Engineer: The target is a BadF/BadG/BcrA/BcrD ATPase family protein from Nonomuraea, possibly just one domain of it, and the binder is a nanobody.

Target sequence: MRLVLGVDAGGTSSRAALFTVEGSLVRRGHAGGANPGALGLEAAAANLTTAVLEALDGISLSQVSGVVAGLAGNPALCAALTDRVFRDILPVRRERGRDVLPGISVST

Starting nanobody: DVQLQASGGGSVQAGGSLRLSCVASQNILDFRIMGWYRQVPGSQRERVALIHKETAVYAGSVEGRFTISRDNAKNSIYLQMNNLKPEDSAVYYCRATADKTYWGQGTQVTVSS

Modelled complex:
Amino acid sequence: MRLVLGVDAGGTSSRAALFTVEGSLVRRGHAGGANPGALGLEAAAANLTTAVLEALDGISLSQVSGVVAGLAGNPALCAALTDRVFRDILPVRRERGRDVLPGISVST
Amino acid sequence: DVQLQASGGGSVQAGGSLRLSCVASQNILDFRIMGWYRQVPGSQRERVALIHKETAVYAGSVEGRFTISRDNAKNSIYLQMNNLKPEDSAVYYCRATADKTYWGQGTQVTVSS
């Protein structure tokens, strides 16, 4: 089974939802805001990680094939947030002799 | 082959405390998510607490009373359970997740009124 994680994180709340590639909802997570400019990177990352862990509860992580994230704030800070949250949760894929993260699509 | 050994269960009166331990047969830094689950006969296992690095997530029913922690040097995670209630009675299981998921055997917690 292949899964996609959707994340919507703003100034007051973070939401995560895990879907099958066919579009069926598997699980949700939620937490406080995750705008790194407003909260600082550490607090924003903690909140977004909380929402993500709730959504991934009971899931073998190799099943997560991609992440789609809508993040509020400065693009450079949102990139730092994404790396801080997902780098050590998602398995690294080997592609053409290089380690790569699963596809992450970020919108700000 | 990963082995997870849970221990520390027992019987306690309501309001009491217990500390559960889960020891892994290999370096727990290899796992991305670890946690504690519990099961009452006839029900599915339910999440009690998860931990990733320094971030912990709790079920609403245990938040403020239970604390999950890691000790990387001992290849262990713990669940400190305070102010225990009869509804906390269950078999508690530890879990470790990377590309695959591994479960420990359970340890019984019984809380009497």

What is the site like?

Analyst: It centers on a target helix bearing T49, T50, L53, E54 and L56, continues through the D57 to S60 loop to L61 and S62, and includes D88 and I89 in another loop. Numbering is sequential along each chain, with no antibody scheme. All structures and outcomes here are computed, and none is confirmed by experiment. Each mutant is compared with the reference, the best design so far.

Engineer: Take R32Q with D99T. Binder R32, in CDR1, touches target L61 and I89 and hydrogen-bonds to the backbone of target D88 and L90. The backbone of D99, in CDR3, bonds to target S62. Is this mutant a weaker or stronger partner?

Analyst: Plainly weaker, the prediction suggests. It has no reliable placement on the target. The shorter glutamine may miss the D88 loop without gaining anything in return, but either edit could be responsible.

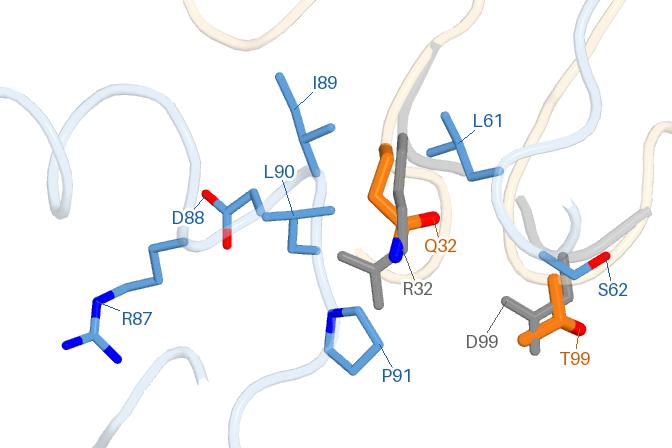
R32Q and D99T near target L61, S62, D88 and I89, with old side chains gray, new ones orange and target residues blue. The close-ups each come from a single predicted structure, whose polar contacts are dashed; the text follows the consensus of the predictions, so the two can differ.

Engineer: Binder L50, in CDR2, lies against target L53 and D57, and R95, in CDR3, touches target G58. Does L50K with R95K hurt binding?

Analyst: Yes, predicted binding suffers badly, and the pose is uncertain. A charged lysine beside the target's leucine is a plausible cost, though it isn't tested alone.

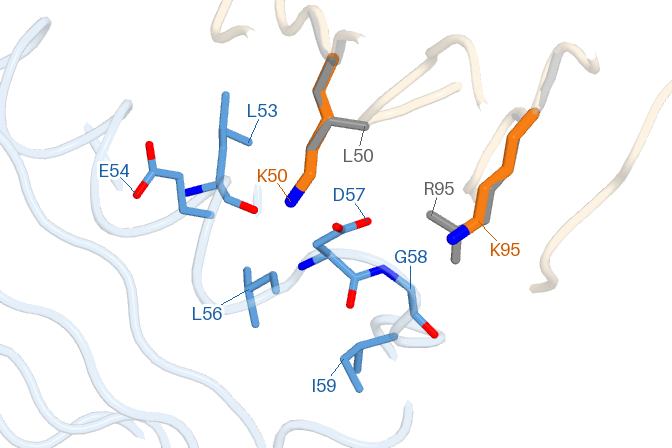
L50K and R95K, laid onto the reference pose, near target L53, D57 and G58.

Engineer: Binder V57, in CDR2, rests on target T50, L53 and E54, while D99 has its backbone bond to target S62. Can you tell me whether V57I with D99E damages the interface?

Analyst: No, predicted binding holds, so the reference stays. Both positions keep their contacts, though binder Y37 no longer rests against target D57. Both edits preserve the chemistry, which probably explains the tolerance.

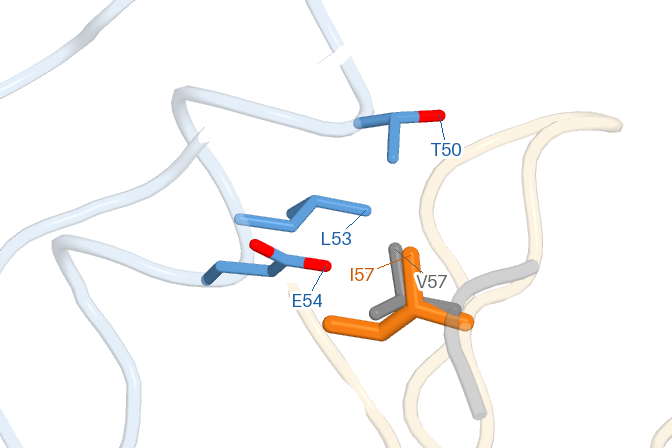
V57I beside target T50, L53 and E54.

Engineer: Consider R32F with K53I. Binder R32 spans target L61 and the D88 loop, and K53, in CDR2, forms a salt bridge with target D88. Weaker or stronger?

Analyst: Much weaker in the model, with no dependable pose. Neither new side chain can hydrogen-bond, which may suit that acidic loop poorly.

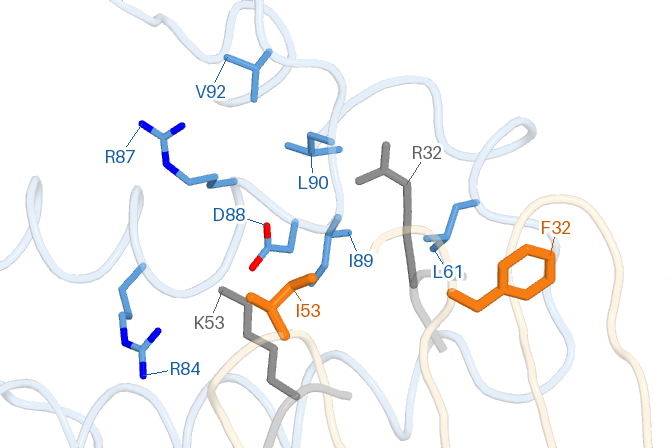
R32F and K53I near target L61, D88 and I89.

Engineer: Does L50V with R95N hurt, given that binder L50 touches target L53 and D57, and R95 touches target G58?

Analyst: No, computed binding is essentially unchanged, and neither edit is kept. Binder V50 only grazes target L53, and N95 makes no lasting contact. The original contacts seem dispensable in this design, at least with these replacements.

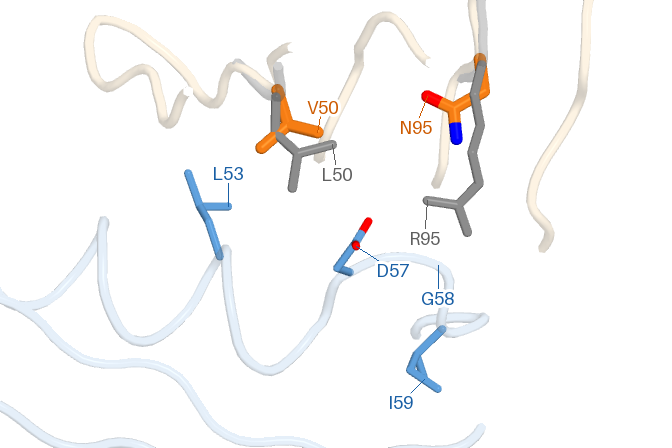
L50V and R95N near target L53, D57 and G58.

Engineer: Binder T55, in CDR2, sits against target T49, and R95 against target G58. Would T55N with R95S damage the interface?

Analyst: Yes, binding is expected to fall sharply, and the placement is unreliable. Since an earlier mutant copes without R95, I suspect asparagine fits poorly against the helix, but serine at 95 isn't cleared.

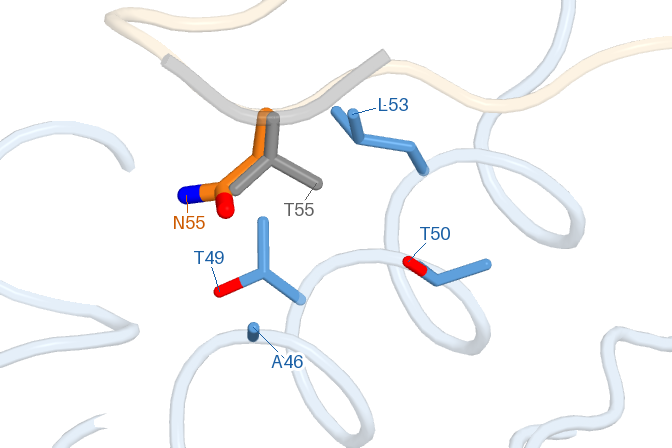
T55N near target T49, T50 and L53.

Engineer: K53L replaces the binder's salt-bridge partner for target D88, and V57I changes the valine on target T50, L53 and E54. Is that mutant weaker or stronger?

Analyst: Far weaker, by prediction, with no settled pose. V57I is tolerated alongside D99E, so K53L is the likelier cause. Like isoleucine before it, leucine puts a greasy group beside a carboxylate.

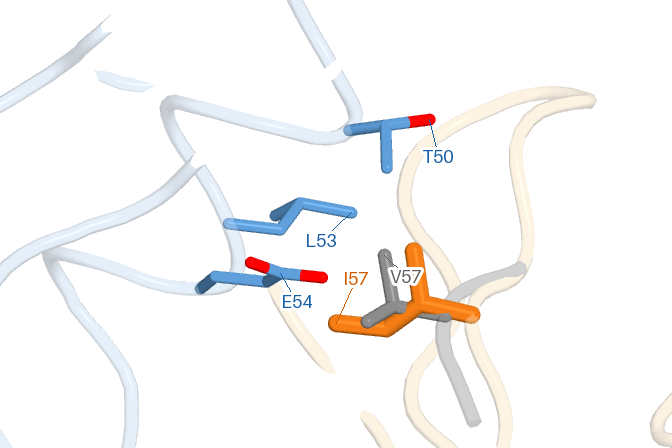
V57I next to target T50, L53 and E54.

Engineer: Does L50Y with R95Y hurt? The binder's leucine meets target L53 and D57, and its arginine meets target G58.

Analyst: Yes, modelled binding drops steeply, and the pose is doubtful. Smaller residues are accepted at this pair, so two aromatic rings may crowd the target's D57 loop.

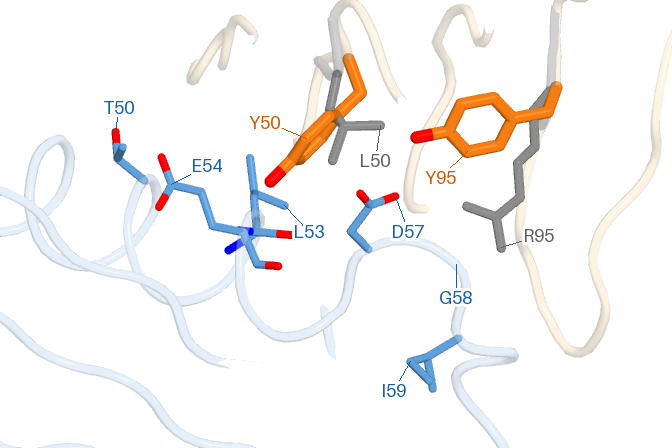
L50Y and R95Y, laid onto the reference pose, near target L53, D57 and G58.

Engineer: In CDR3, binder D99 bonds through its backbone to target S62, and T101 hydrogen-bonds to target S60. Can you say whether D99L with T101N damages the interface?

Analyst: No, it plainly benefits predicted binding, and this mutant becomes the reference. Binder L99 keeps its bond, adds a backbone-to-backbone one with target S62 and leans on that serine. N101 both bonds to and rests against target S60. A snugger CDR3 probably explains the gain, though the credit can't be divided.

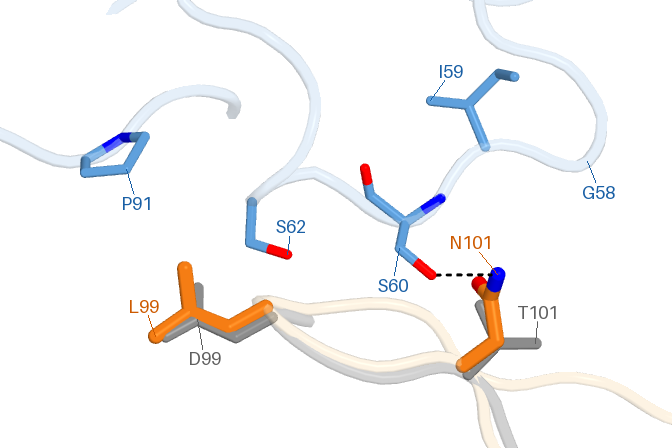
D99L and T101N near target S60 and S62.

Engineer: Binder R32 now touches target L61, D88 and I89 and bonds to the D88 backbone, while I33 touches target L53. Is R32E with I33M weaker or stronger?

Analyst: Plainly stronger, the model indicates, so both edits carry forward. Binder E32 lies along target S60 and L61 and bonds to the L61 backbone, and M33 reaches target L56. Binder H52 trades target I89 for a bond to the D88 backbone, T97 moves from target L61 to G58 and I59, and K53 loses its salt bridge. Glutamate can accept a backbone hydrogen bond and methionine is long and flexible, so together they may allow a better seating.

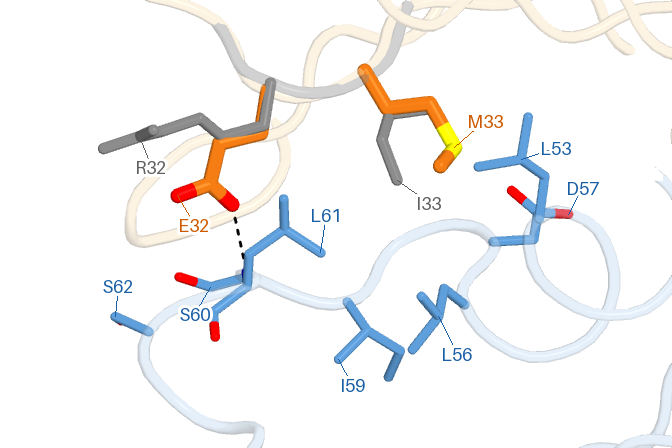
R32E and I33M near target L56, S60 and L61, with the old binder laid onto the new pose.

Engineer: Binder T55 touches target T49 and L53, and T97, in CDR3, touches target G58 and I59. Does T55S with T97V hurt?

Analyst: Yes, predicted binding is much worse, without a trustworthy pose. One edit removes a methyl against the helix and the other a hydroxyl by the loop. This pair alone can't show which matters.

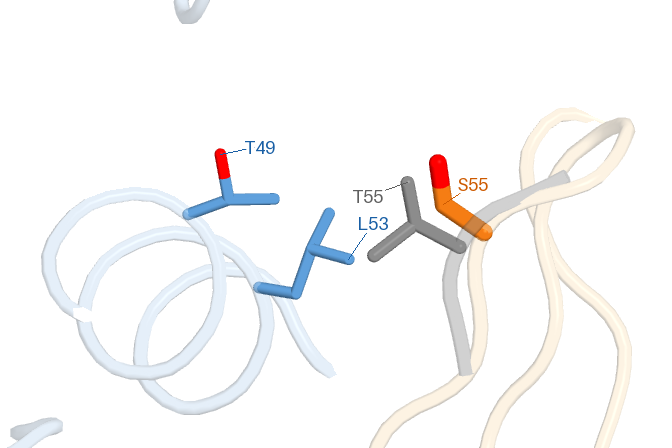
T55S, laid onto the reference pose, near target T49 and L53.

Engineer: Binder L50 now touches target D57, and V57 still covers target T50, L53 and E54. Would L50N with V57K damage the interface?

Analyst: Yes, binding is expected to suffer heavily, and no convincing placement emerges. Both hydrophobic side chains turn polar, which probably spoils the fit around target L53.

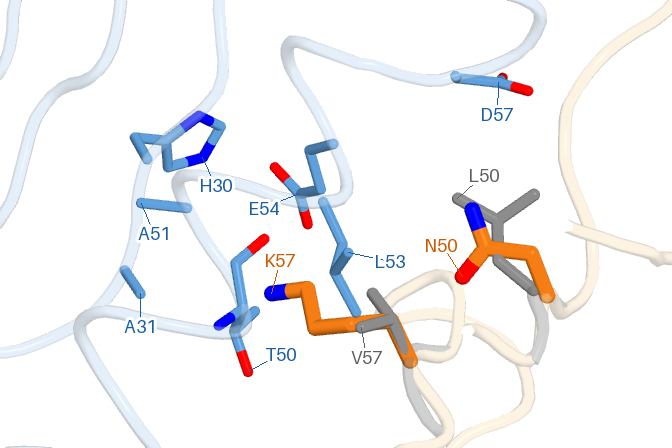
V57K and L50N, laid onto the reference pose, near target T50, L53, E54 and D57.

Engineer: Take T55S with A56K. Binder T55 touches target T49 and L53, while its CDR2 neighbor A56 has no steady contact. Weaker or stronger?

Analyst: Plainly stronger in the prediction, making this the reference. Binder S55 only brushes those two target residues and K56 makes no stable contact, so the contacts don't explain the gain. Serine being acceptable here does point to T97V in the earlier loss.

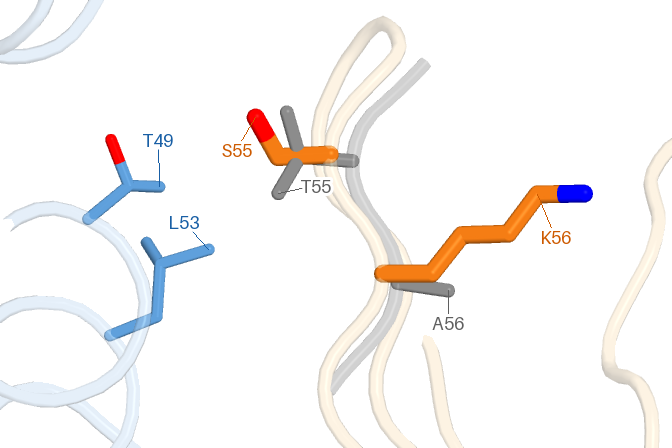
T55S and A56K, with target T49 and L53.

Engineer: Binder V57 sits on target T50, L53 and E54, and T97 on target G58. Does V57Y with T97V hurt?

Analyst: Yes, computed binding falls a long way, and the pose is unresolved. Both mutants carrying T97V fare badly, hinting that the hydroxyl matters, but tyrosine's bulk could also be responsible.

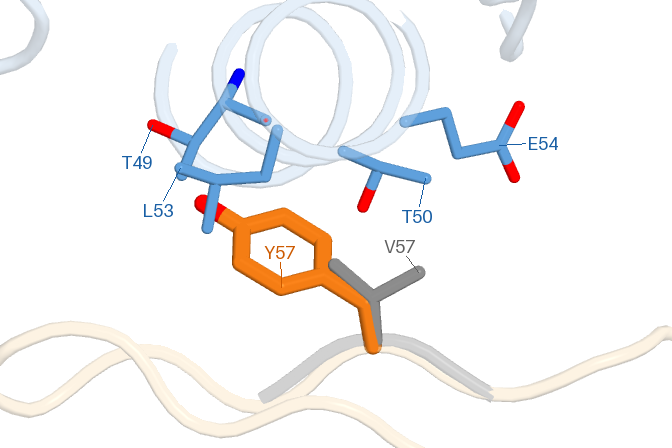
V57Y, laid onto the reference pose, near target T50, L53 and E54.

Engineer: Binder M33 touches target L56, and R95 now forms a salt bridge with target D57. Can you tell whether M33I with R95D damages the interface?

Analyst: Yes, predicted binding suffers greatly, with no credible pose. Aspartate would face the target's aspartate, probably turning attraction into repulsion. Isoleucine serves at 33 in earlier designs, though it may suit this seating less.

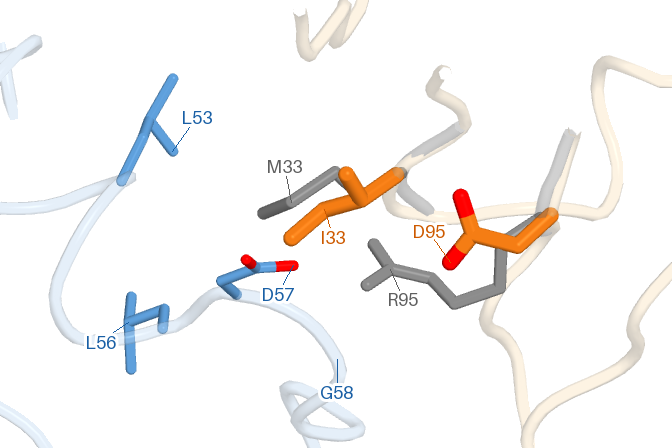
M33I and R95D, laid onto the reference pose, near target L56 and D57.

Engineer: Binder D30, in CDR1, has no steady contact, and V57 lies on target T50, L53 and E54. Is D30N with V57Y weaker or stronger?

Analyst: Much weaker, as modelled. Binder N30 stays out of contact and Y57 touches the same residues as valine, but the pose shifts and binder R47 stops resting on target E54. The ring probably pushes the binder out of position, consistent with the other V57Y mutant.

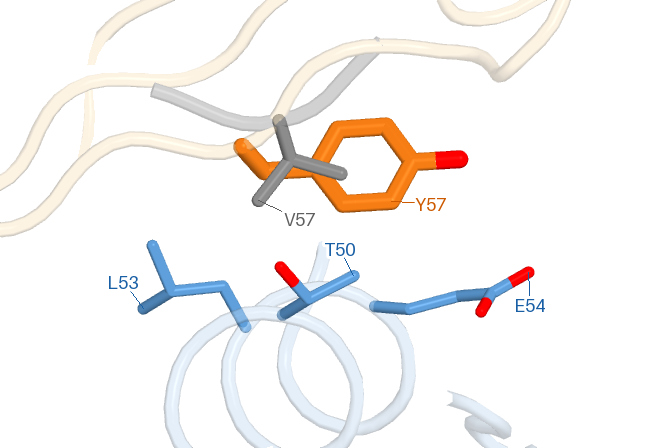
V57Y beside target T50, L53 and E54.

Engineer: Which design is best overall?

Analyst: The one carrying R32E, I33M, T55S, A56K, D99L and T101N. It is predicted to bind far better than the start, with a confidently modelled interface.

Its sequence: DVQLQASGGGSVQAGGSLRLSCVASQNILDFEMMGWYRQVPGSQRERVALIHKESKVYAGSVEGRFTISRDNAKNSIYLQMNNLKPEDSAVYYCRATALKNYWGQGTQVTVSS

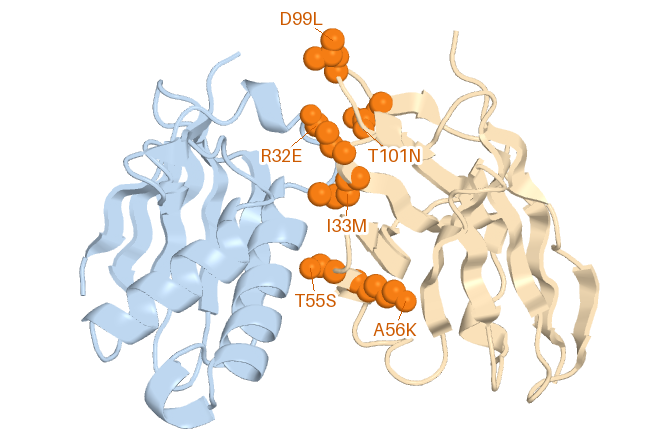
The whole final complex, target pale blue and binder pale orange, with side chains that differ from the start as orange spheres.

Engineer: What does this target want from a binder?

Analyst: Along the target helix, the predictions favor modest hydrophobic side chains: binder V57 over target T50, L53 and E54, L50 by target L53, and M33 reaching target L56. Around target D57 they favor positive charge and hydrogen-bond donors, supplied by binder R95 and framework residues R47 and Y37.

The target's exposed backbone takes polar partners, with binder E32 bonding to L61, H52 to D88 and N101 to G58. Binder T97 also rests on target G58, K53 lies against target D88, and the A98 backbone bonds to target S60.

Since edits come in pairs, the cautions are inferences. The predictions disfavor tyrosine or lysine at binder 50 and 57, asparagine at 50 or 55, hydrophobic replacements for K53, valine at 97, and an acid at 95 facing target D57.